The target was a DUF2383 domain-containing protein from Pirellulimonas nuda. Its binding site combined a stretch of helix with the end of another helix and the loop that follows it.

Target sequence: MSVGAALSERVAGREARYRDLLDASDSLSSVLADPTTSRIVIEDAVGRFCDLADQRYSLDEWGCLERDMVGRTPHLRPQFKAIAKRQGEFLEKVAKLRLLARSGLEVGSWWRCISSSYDAIAQNLRRLRRSEATLLREALQDRAGPAH

Starting minibinder, 94 residues: SNIEKQAKKLQKRIEFARERLLESAKSEERRELAEKIYELFMKLFKIAKSKSSEEEVRSVMDKILNVSFQIFESEEIDYEEVVKKLEKIIKENQ

Backbone model:
């Protein structure tokens, strides 16, 4: 398998795993919006979302993609580094959400605080996903031709 | 506002709590207690609206929410215990 084919396959595999995280995000949003929800249902949905977020972003797949693409697109290195920093910041927020879900807060405050924290996380995830997709598309296009 | 959004969400939850209490009621006595519980929740909403700060409003709303979890999480709802909890909260916040 050529280096270019292997890289394209890794990007496609990443996109599929990213869909699983977005599906867990949508599920958690639905659970938090459900007026009949319970503590156990919320805890399970938060746990699943946080687990997938950790699985998606704790492996150094982004760093590997950067190293594999930057050789032909060195001008994009700052953008790869900026996204890596944003991924770390996102994971810090996810870790705080997990701790909040396990906290000893009274259930009313607990639900309110989880909902507020998650709204911010969900928006950040969507922005992060768009930035990742845009940069990978640009890097793949630039790799195909000479720099201008 | 954020507090108005939270209040609407909570009011909807209490409407569903009323339906669960009525569906679970095995006697006319239980149905009467279900309606009393709903009335006590609505009284607490009025108390929350009467508070002068968002912090005080949130405090009362959180207590309403706490009791609602008991209704949705119990397989066998203790209607009398719920009444006693709501009456205590009303007494403490008037």
């Amino acid at each position: 398998m050529s280096v270019g084919a292997a890289l394209s396959e890794r990007v496609a595999g990443r996109e599929a795993r990213y869909r699983d995280l977005l599906d867990a995000s949508d599920s958690l949003s639905s659970v938090l919006a459900d007026p009949t929800t319970s503590r156990i249902v919320i805890e399970d949905a938060v746990g699943r979302f946080c687990d997938l977020a950790d699985q998606r972003y704790s492996l150094d797949e982004w760093g590997c993609l950067e190293r594999d693409m930057v050789g032909r697109t060195p001008h994009l290195r700052p953008q790869f580094k900026a996204i890596a920093k944003r991924q770390g910041e996102f994971l810090e927020k996810v870790a705080k959400l997990r701790l909040l879900a396990r906290s000893g807060l009274e259930v009313g405050s607990w639900w309110r605080c989880i909902s507020s924290s998650y709204d911010a996380i969900a928006q950040n995830l969507r922005r992060l996903r768009r930035s990742e997709a845009t940069l990978l598309r640009e890097a793949l296009q630039d790799r195909a031709g000479p720099a201008h | 506002s954020n507090i108005e959004k939270q209040a609407k969400k909570l009011q909807k939850r209490i409407e569903f709590a009323r339906e669960r209490l009525l569906e679970s009621a095995k006697s006319e006595e239980r149905r009467e207690l279900a309606e009393k519980i709903y009335e006590l929740f609505m009284k607490l909403f009025k108390i929350a609206k009467s508070k002068s700060s968002e912090e005080e409003v949130r405090s009362v709303m959180d207590k309403i929410l706490n009791v609602s979890f008991q209704i949705f999480e119990s397989e066998e709802i203790d209607y009398e215990e719920v009444v006693k909890k709501l009456e205590k909260i009303i007494k403490e916040n008037q």

On the target, the helical stretch ran from Val107 to Asp119 and included Gly108, Trp111 and Arg112, while the loop carried Pro35, Thr36 and Thr37. The binder faced this surface with its first and third helices. All structures and shifts in binding described here came from a computational model that judged predicted interfaces, and none was measured.

The first round made D62N in the binder's third helix, and predicted binding was unchanged. Asp62 had rested against the target's Gly108, with a hydrogen bond to Ser109 and a salt bridge to Arg112. Asn62 lost the Ser109 bond but stayed against Gly108 and hydrogen-bonded to Arg112, so a neutral amide of similar size apparently could stand in for the carboxylate. The starting design remained the parent.

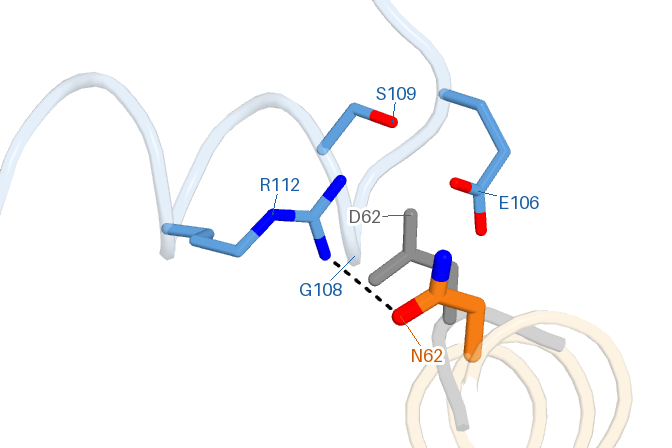
D62N beside target Glu106, Gly108, Ser109 and Arg112, with the old side chain in gray, the new one in orange and target residues in blue. Here and below, any dashes link polar atoms that lie close in one sampled model; the discussion ignores those that don't recur across predictions.

F69L, further along the third helix, ranked far worse and was dropped. Phe69 had lain against the target's Ser38, Val107 and Trp111, spanning both parts of the site. The leucine variant could not be placed reliably, so its contacts were unknown. Leucine is hydrophobic too, but presumably lacked the reach and flat face of the ring.

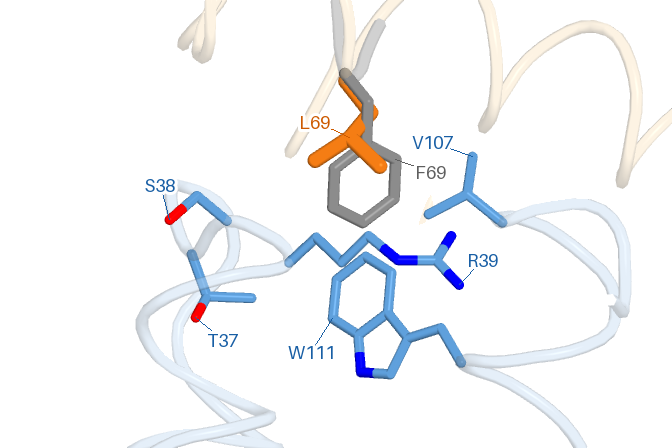
F69L laid onto the parent's pose, near target Ser38, Val107 and Trp111.

With F69T at the same position, the modelled interaction became much weaker than the parent's, and again no trustworthy pose emerged. Threonine is short, branched and partly polar, an unlikely cover for the target's Val107 and Trp111. Together, the two replacements suggested a need for a large aromatic side chain, and Phe69 stayed.

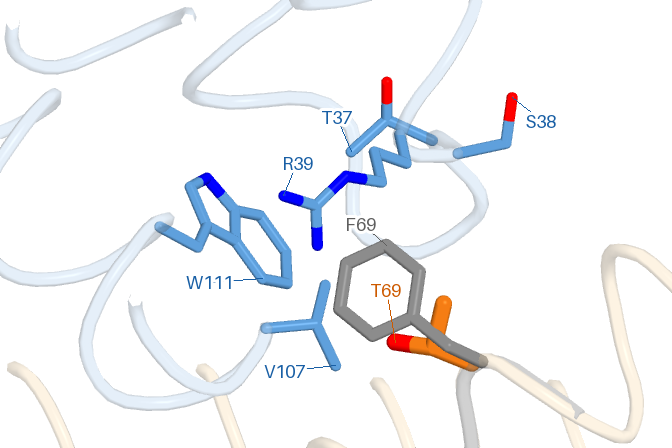
F69T laid onto the parent's pose, near target Ser38, Val107 and Trp111.

Q6M, in the first helix, improved predicted binding. Gln6 had touched the target's Arg112, and Met6 reached Trp111 as well. A flexible, nonpolar side chain plausibly suited the indole ring and the aliphatic stem of the arginine. Other contacts moved too: the binder's Lys9 gained a salt bridge to target Asp119, while hydrogen bonds to the target backbone at Thr37 and Val107 disappeared, so the benefit may not have been purely local. This design became the parent.

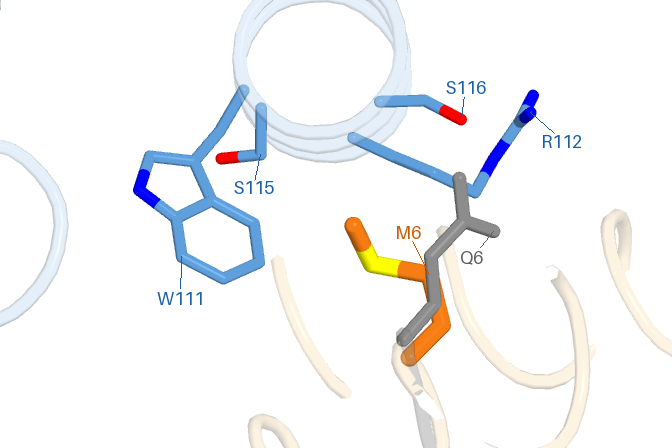
Q6M with the old binder laid onto the new pose, beside target Trp111, Arg112, Ser115 and Ser116.

Near the binder's amino terminus, N2F was predicted to be neutral. Asn2 had made no consistent contact, whereas Phe2 leaned on the target's Arg112 and Ser116. The bridge from binder Lys9 to target Asp119 was lost, however, which may have cancelled any gain. The change was not kept.

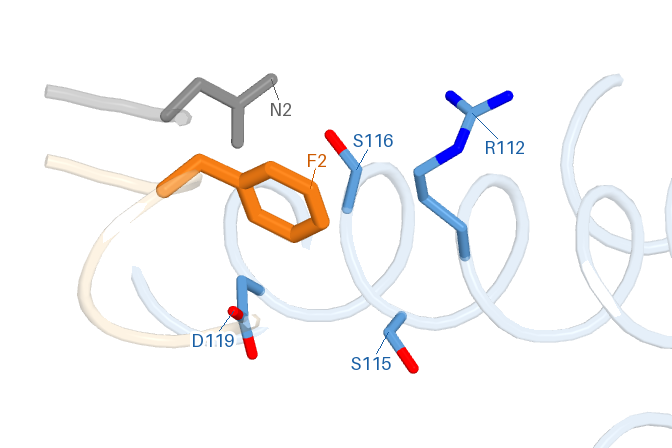
N2F with target Arg112, Ser115, Ser116 and Asp119.

R13I, also in the first helix, ranked about level with the parent. Arg13 had been touching the target's Pro35, and isoleucine kept that contact and added Trp111, amid small rearrangements elsewhere. The position seemed to accept nonpolar surface from either side chain without needing the charge. Arg13 was retained.

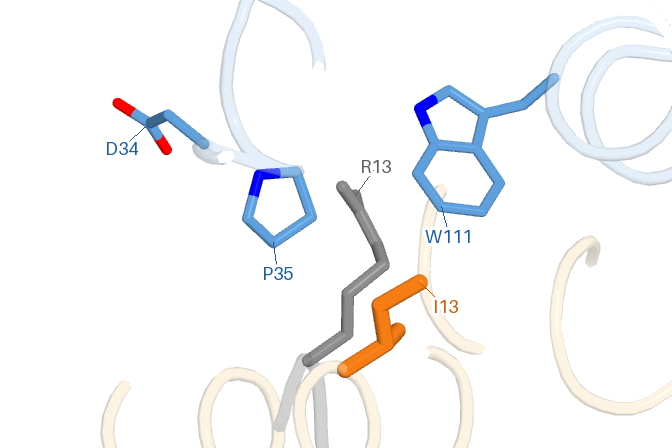
R13I with target Asp34, Pro35 and Trp111.

E73F, in the third helix, left the modelled interaction about as strong as before. Glu73 had only grazed the target's Arg39, while the phenyl ring lay along Thr36, Thr37 and Ser38. Covering these small polar residues with a hydrophobic ring apparently offered little, and the parent stood.

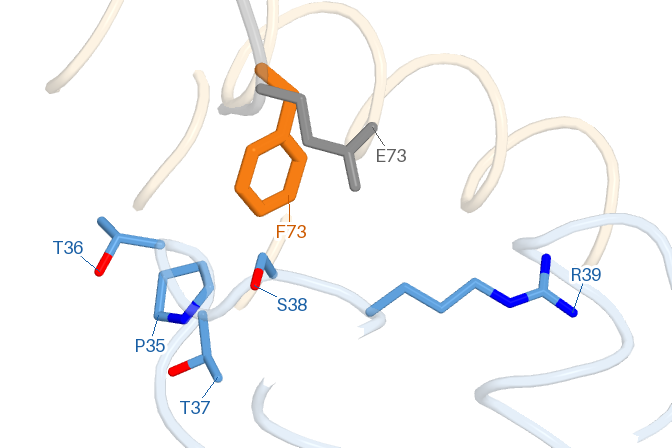
E73F alongside the target segment from Pro35 to Arg39.

D62S sharply reduced predicted binding. In this parent, Asp62 had sat against the target's Gly108, Ser109 and Arg112, forming a salt bridge with the arginine. Serine merely brushed the stretch from Glu106 to Ser109. The pose shifted, the binder's Met6 and Arg58 both came away from target Arg112, and its Lys9 lost the bridge to Asp119. Since asparagine had been tolerated, the likely requirement was a polar group long enough to engage Arg112. Asp62 stayed.

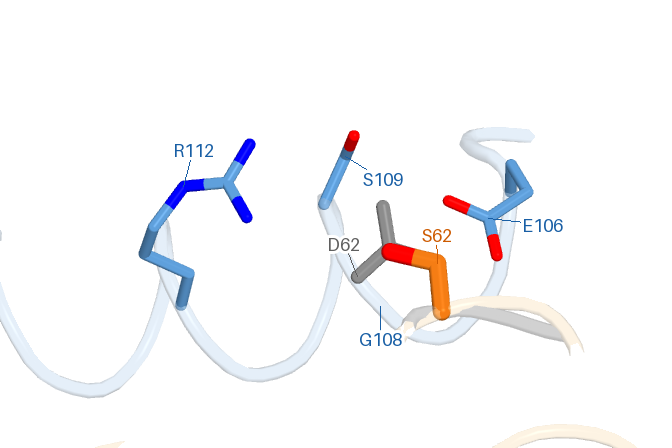
D62S with the old binder laid onto the new pose, near target Glu106, Gly108, Ser109 and Arg112.

A turn earlier in the third helix, R58Q made no appreciable difference to the ranking. Arg58 had lain against the target's Arg112, bringing two positive charges close together. Glutamine kept the contact without the repulsion, but that relief was evidently not enough, and the change was not carried forward.

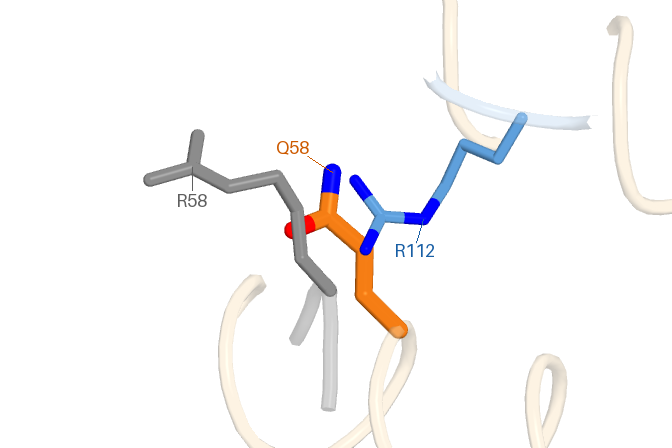
R58Q beside target Arg112.

Predicted binding was unchanged by F72I, another third-helix change. Phe72 had covered the target's Pro35 and Thr36, which isoleucine only skimmed, while the binder's Phe16 picked up a contact with Thr36. Either that compensated, or close packing from position 72 mattered little. The parent was kept.

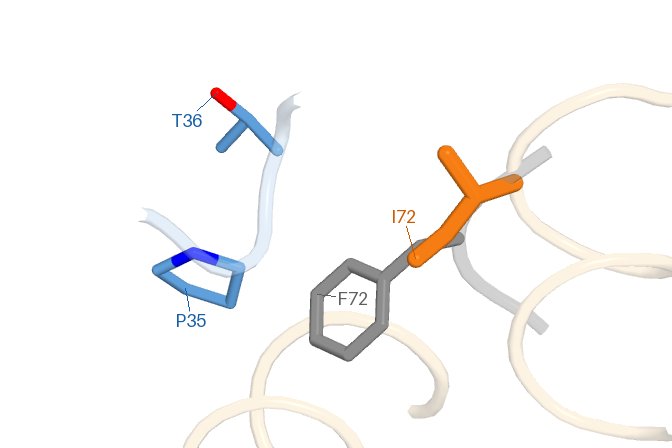
F72I with target Pro35 and Thr36.

L65H, in the middle of the third helix's binding face, was predicted to be strongly deleterious and was discarded. Like Leu65, histidine lay against the target's Gly108 and Trp111, though the bridge from binder Lys9 to target Asp119 was among the contacts lost elsewhere. Glycine lets a neighbouring helix approach closely, and a rigid, polar ring was probably harder to bury there than leucine.

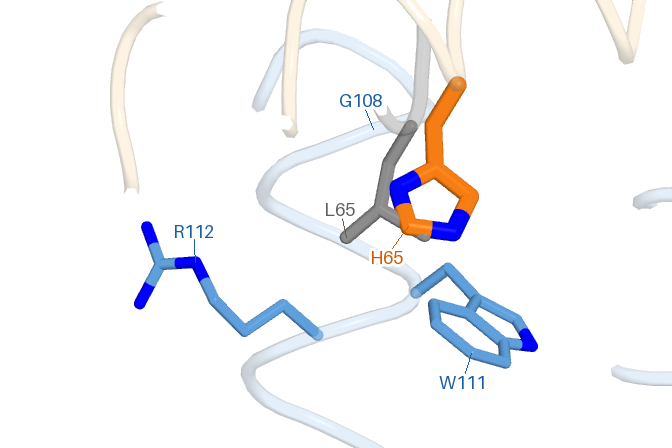
L65H with target Gly108, Trp111 and Arg112.

F72H ranked better and joined Met6 in the new parent. His72 kept the phenylalanine's contact with the target's Pro35 and gave up Thr36, so the contacts did not explain the gain. A smaller, more polar ring may have suited this spot beside the loop in a way isoleucine had not, but that was conjecture.

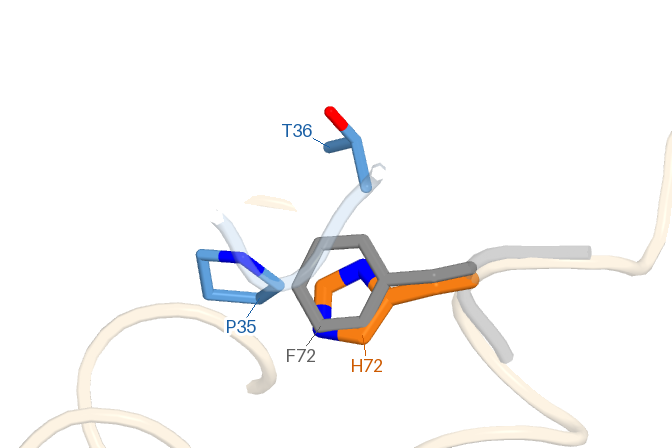
F72H with target Pro35 and Thr36.

The modelled interaction got much weaker with L65F. Phenylalanine still met the target's Trp111 but lost leucine's contact with Gly108. Although some contacts formed elsewhere, the binder's Arg13 left Trp111 and its Lys9 lost the bridge to Asp119. With both a polar and a nonpolar ring disfavored, shape looked like the common problem, and Leu65 was retained.

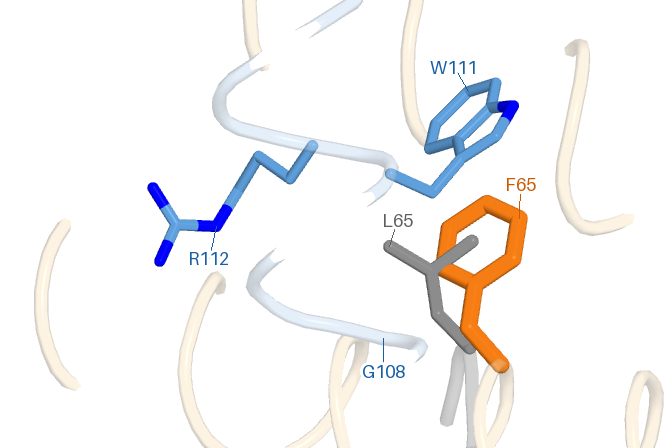
L65F with target Gly108, Trp111 and Arg112.

F16H, in the first helix, was predicted to be neutral. Both rings rested on the target's Pro35, suggesting that either flat face could serve against the proline. The parent kept Phe16.

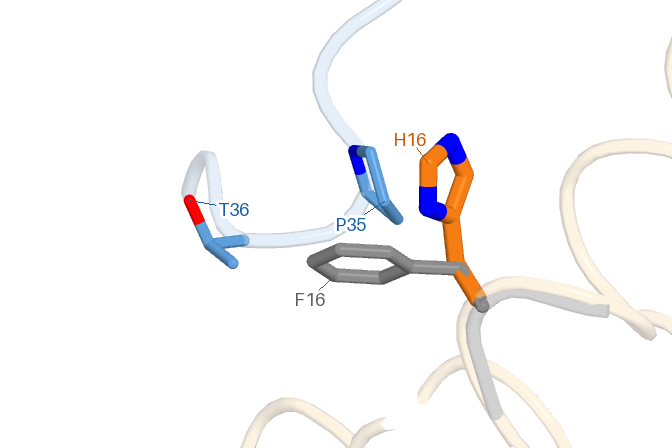
F16H with target Pro35 and Thr36.

R58F strengthened the modelled interaction and was adopted. Phe58 preserved the contact with the target's Arg112 and removed the neighbouring like charge, although the binder's Met6 slipped off Trp111. Glutamine had also removed that charge, in an earlier parent and without benefit, so the ring itself probably mattered, perhaps through broader packing or a cation–π interaction with the arginine.

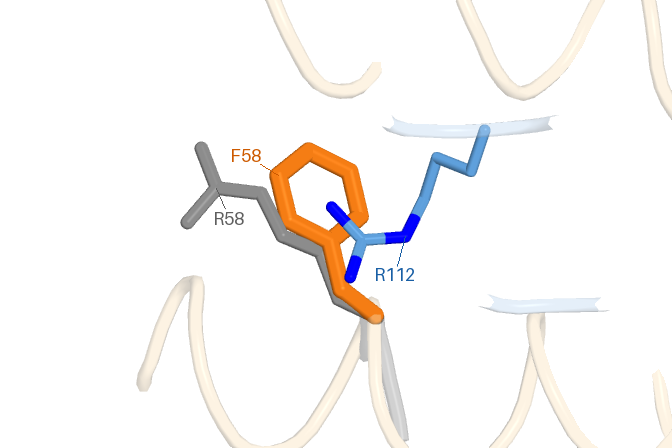
R58F beside target Arg112.

The best design overall was Q6M/R58F/F72H, which ranked far better than the start and had a confidently predicted interface.

Final sequence: SNIEKMAKKLQKRIEFARERLLESAKSEERRELAEKIYELFMKLFKIAKSKSSEEEVFSVMDKILNVSFQIHESEEIDYEEVVKKLEKIIKENQ

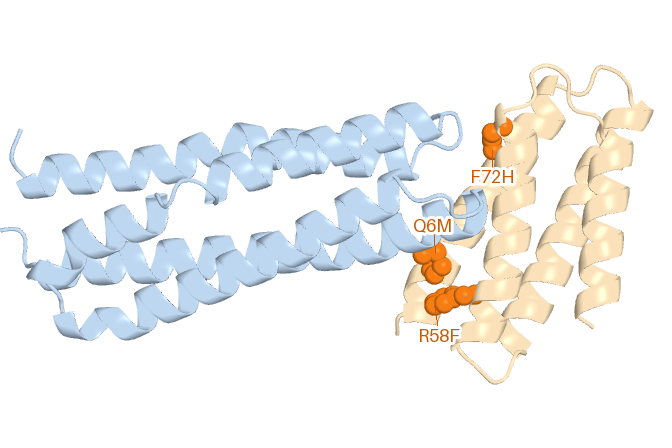
The final complex, with the target in pale blue, the binder in pale orange and the side chains of Q6M/R58F/F72H as orange spheres.

For this target, the predictions favored a binder anchored by three positions on its third helix. Position 69 wanted a large aromatic against the target's Val107 and Trp111, position 65 a leucine against Gly108 and Trp111, and position 62 an aspartate or asparagine able to reach Arg112. Around that core, they favored the binder's Met6 and Phe58 against target Arg112, and its His72 beside target Pro35. The final model also paired binder Lys9 with target Asp119, and binder Asn66 with target Glu106 and the Gly108 backbone, though neither binder position was varied.

The changes to avoid, by these predictions, were a smaller nonaromatic side chain at binder position 69, a ring at 65 and a residue as short as serine at 62. Extra hydrophobic contact from positions 2, 13 or 73 was tolerated but brought no predicted gain in binding.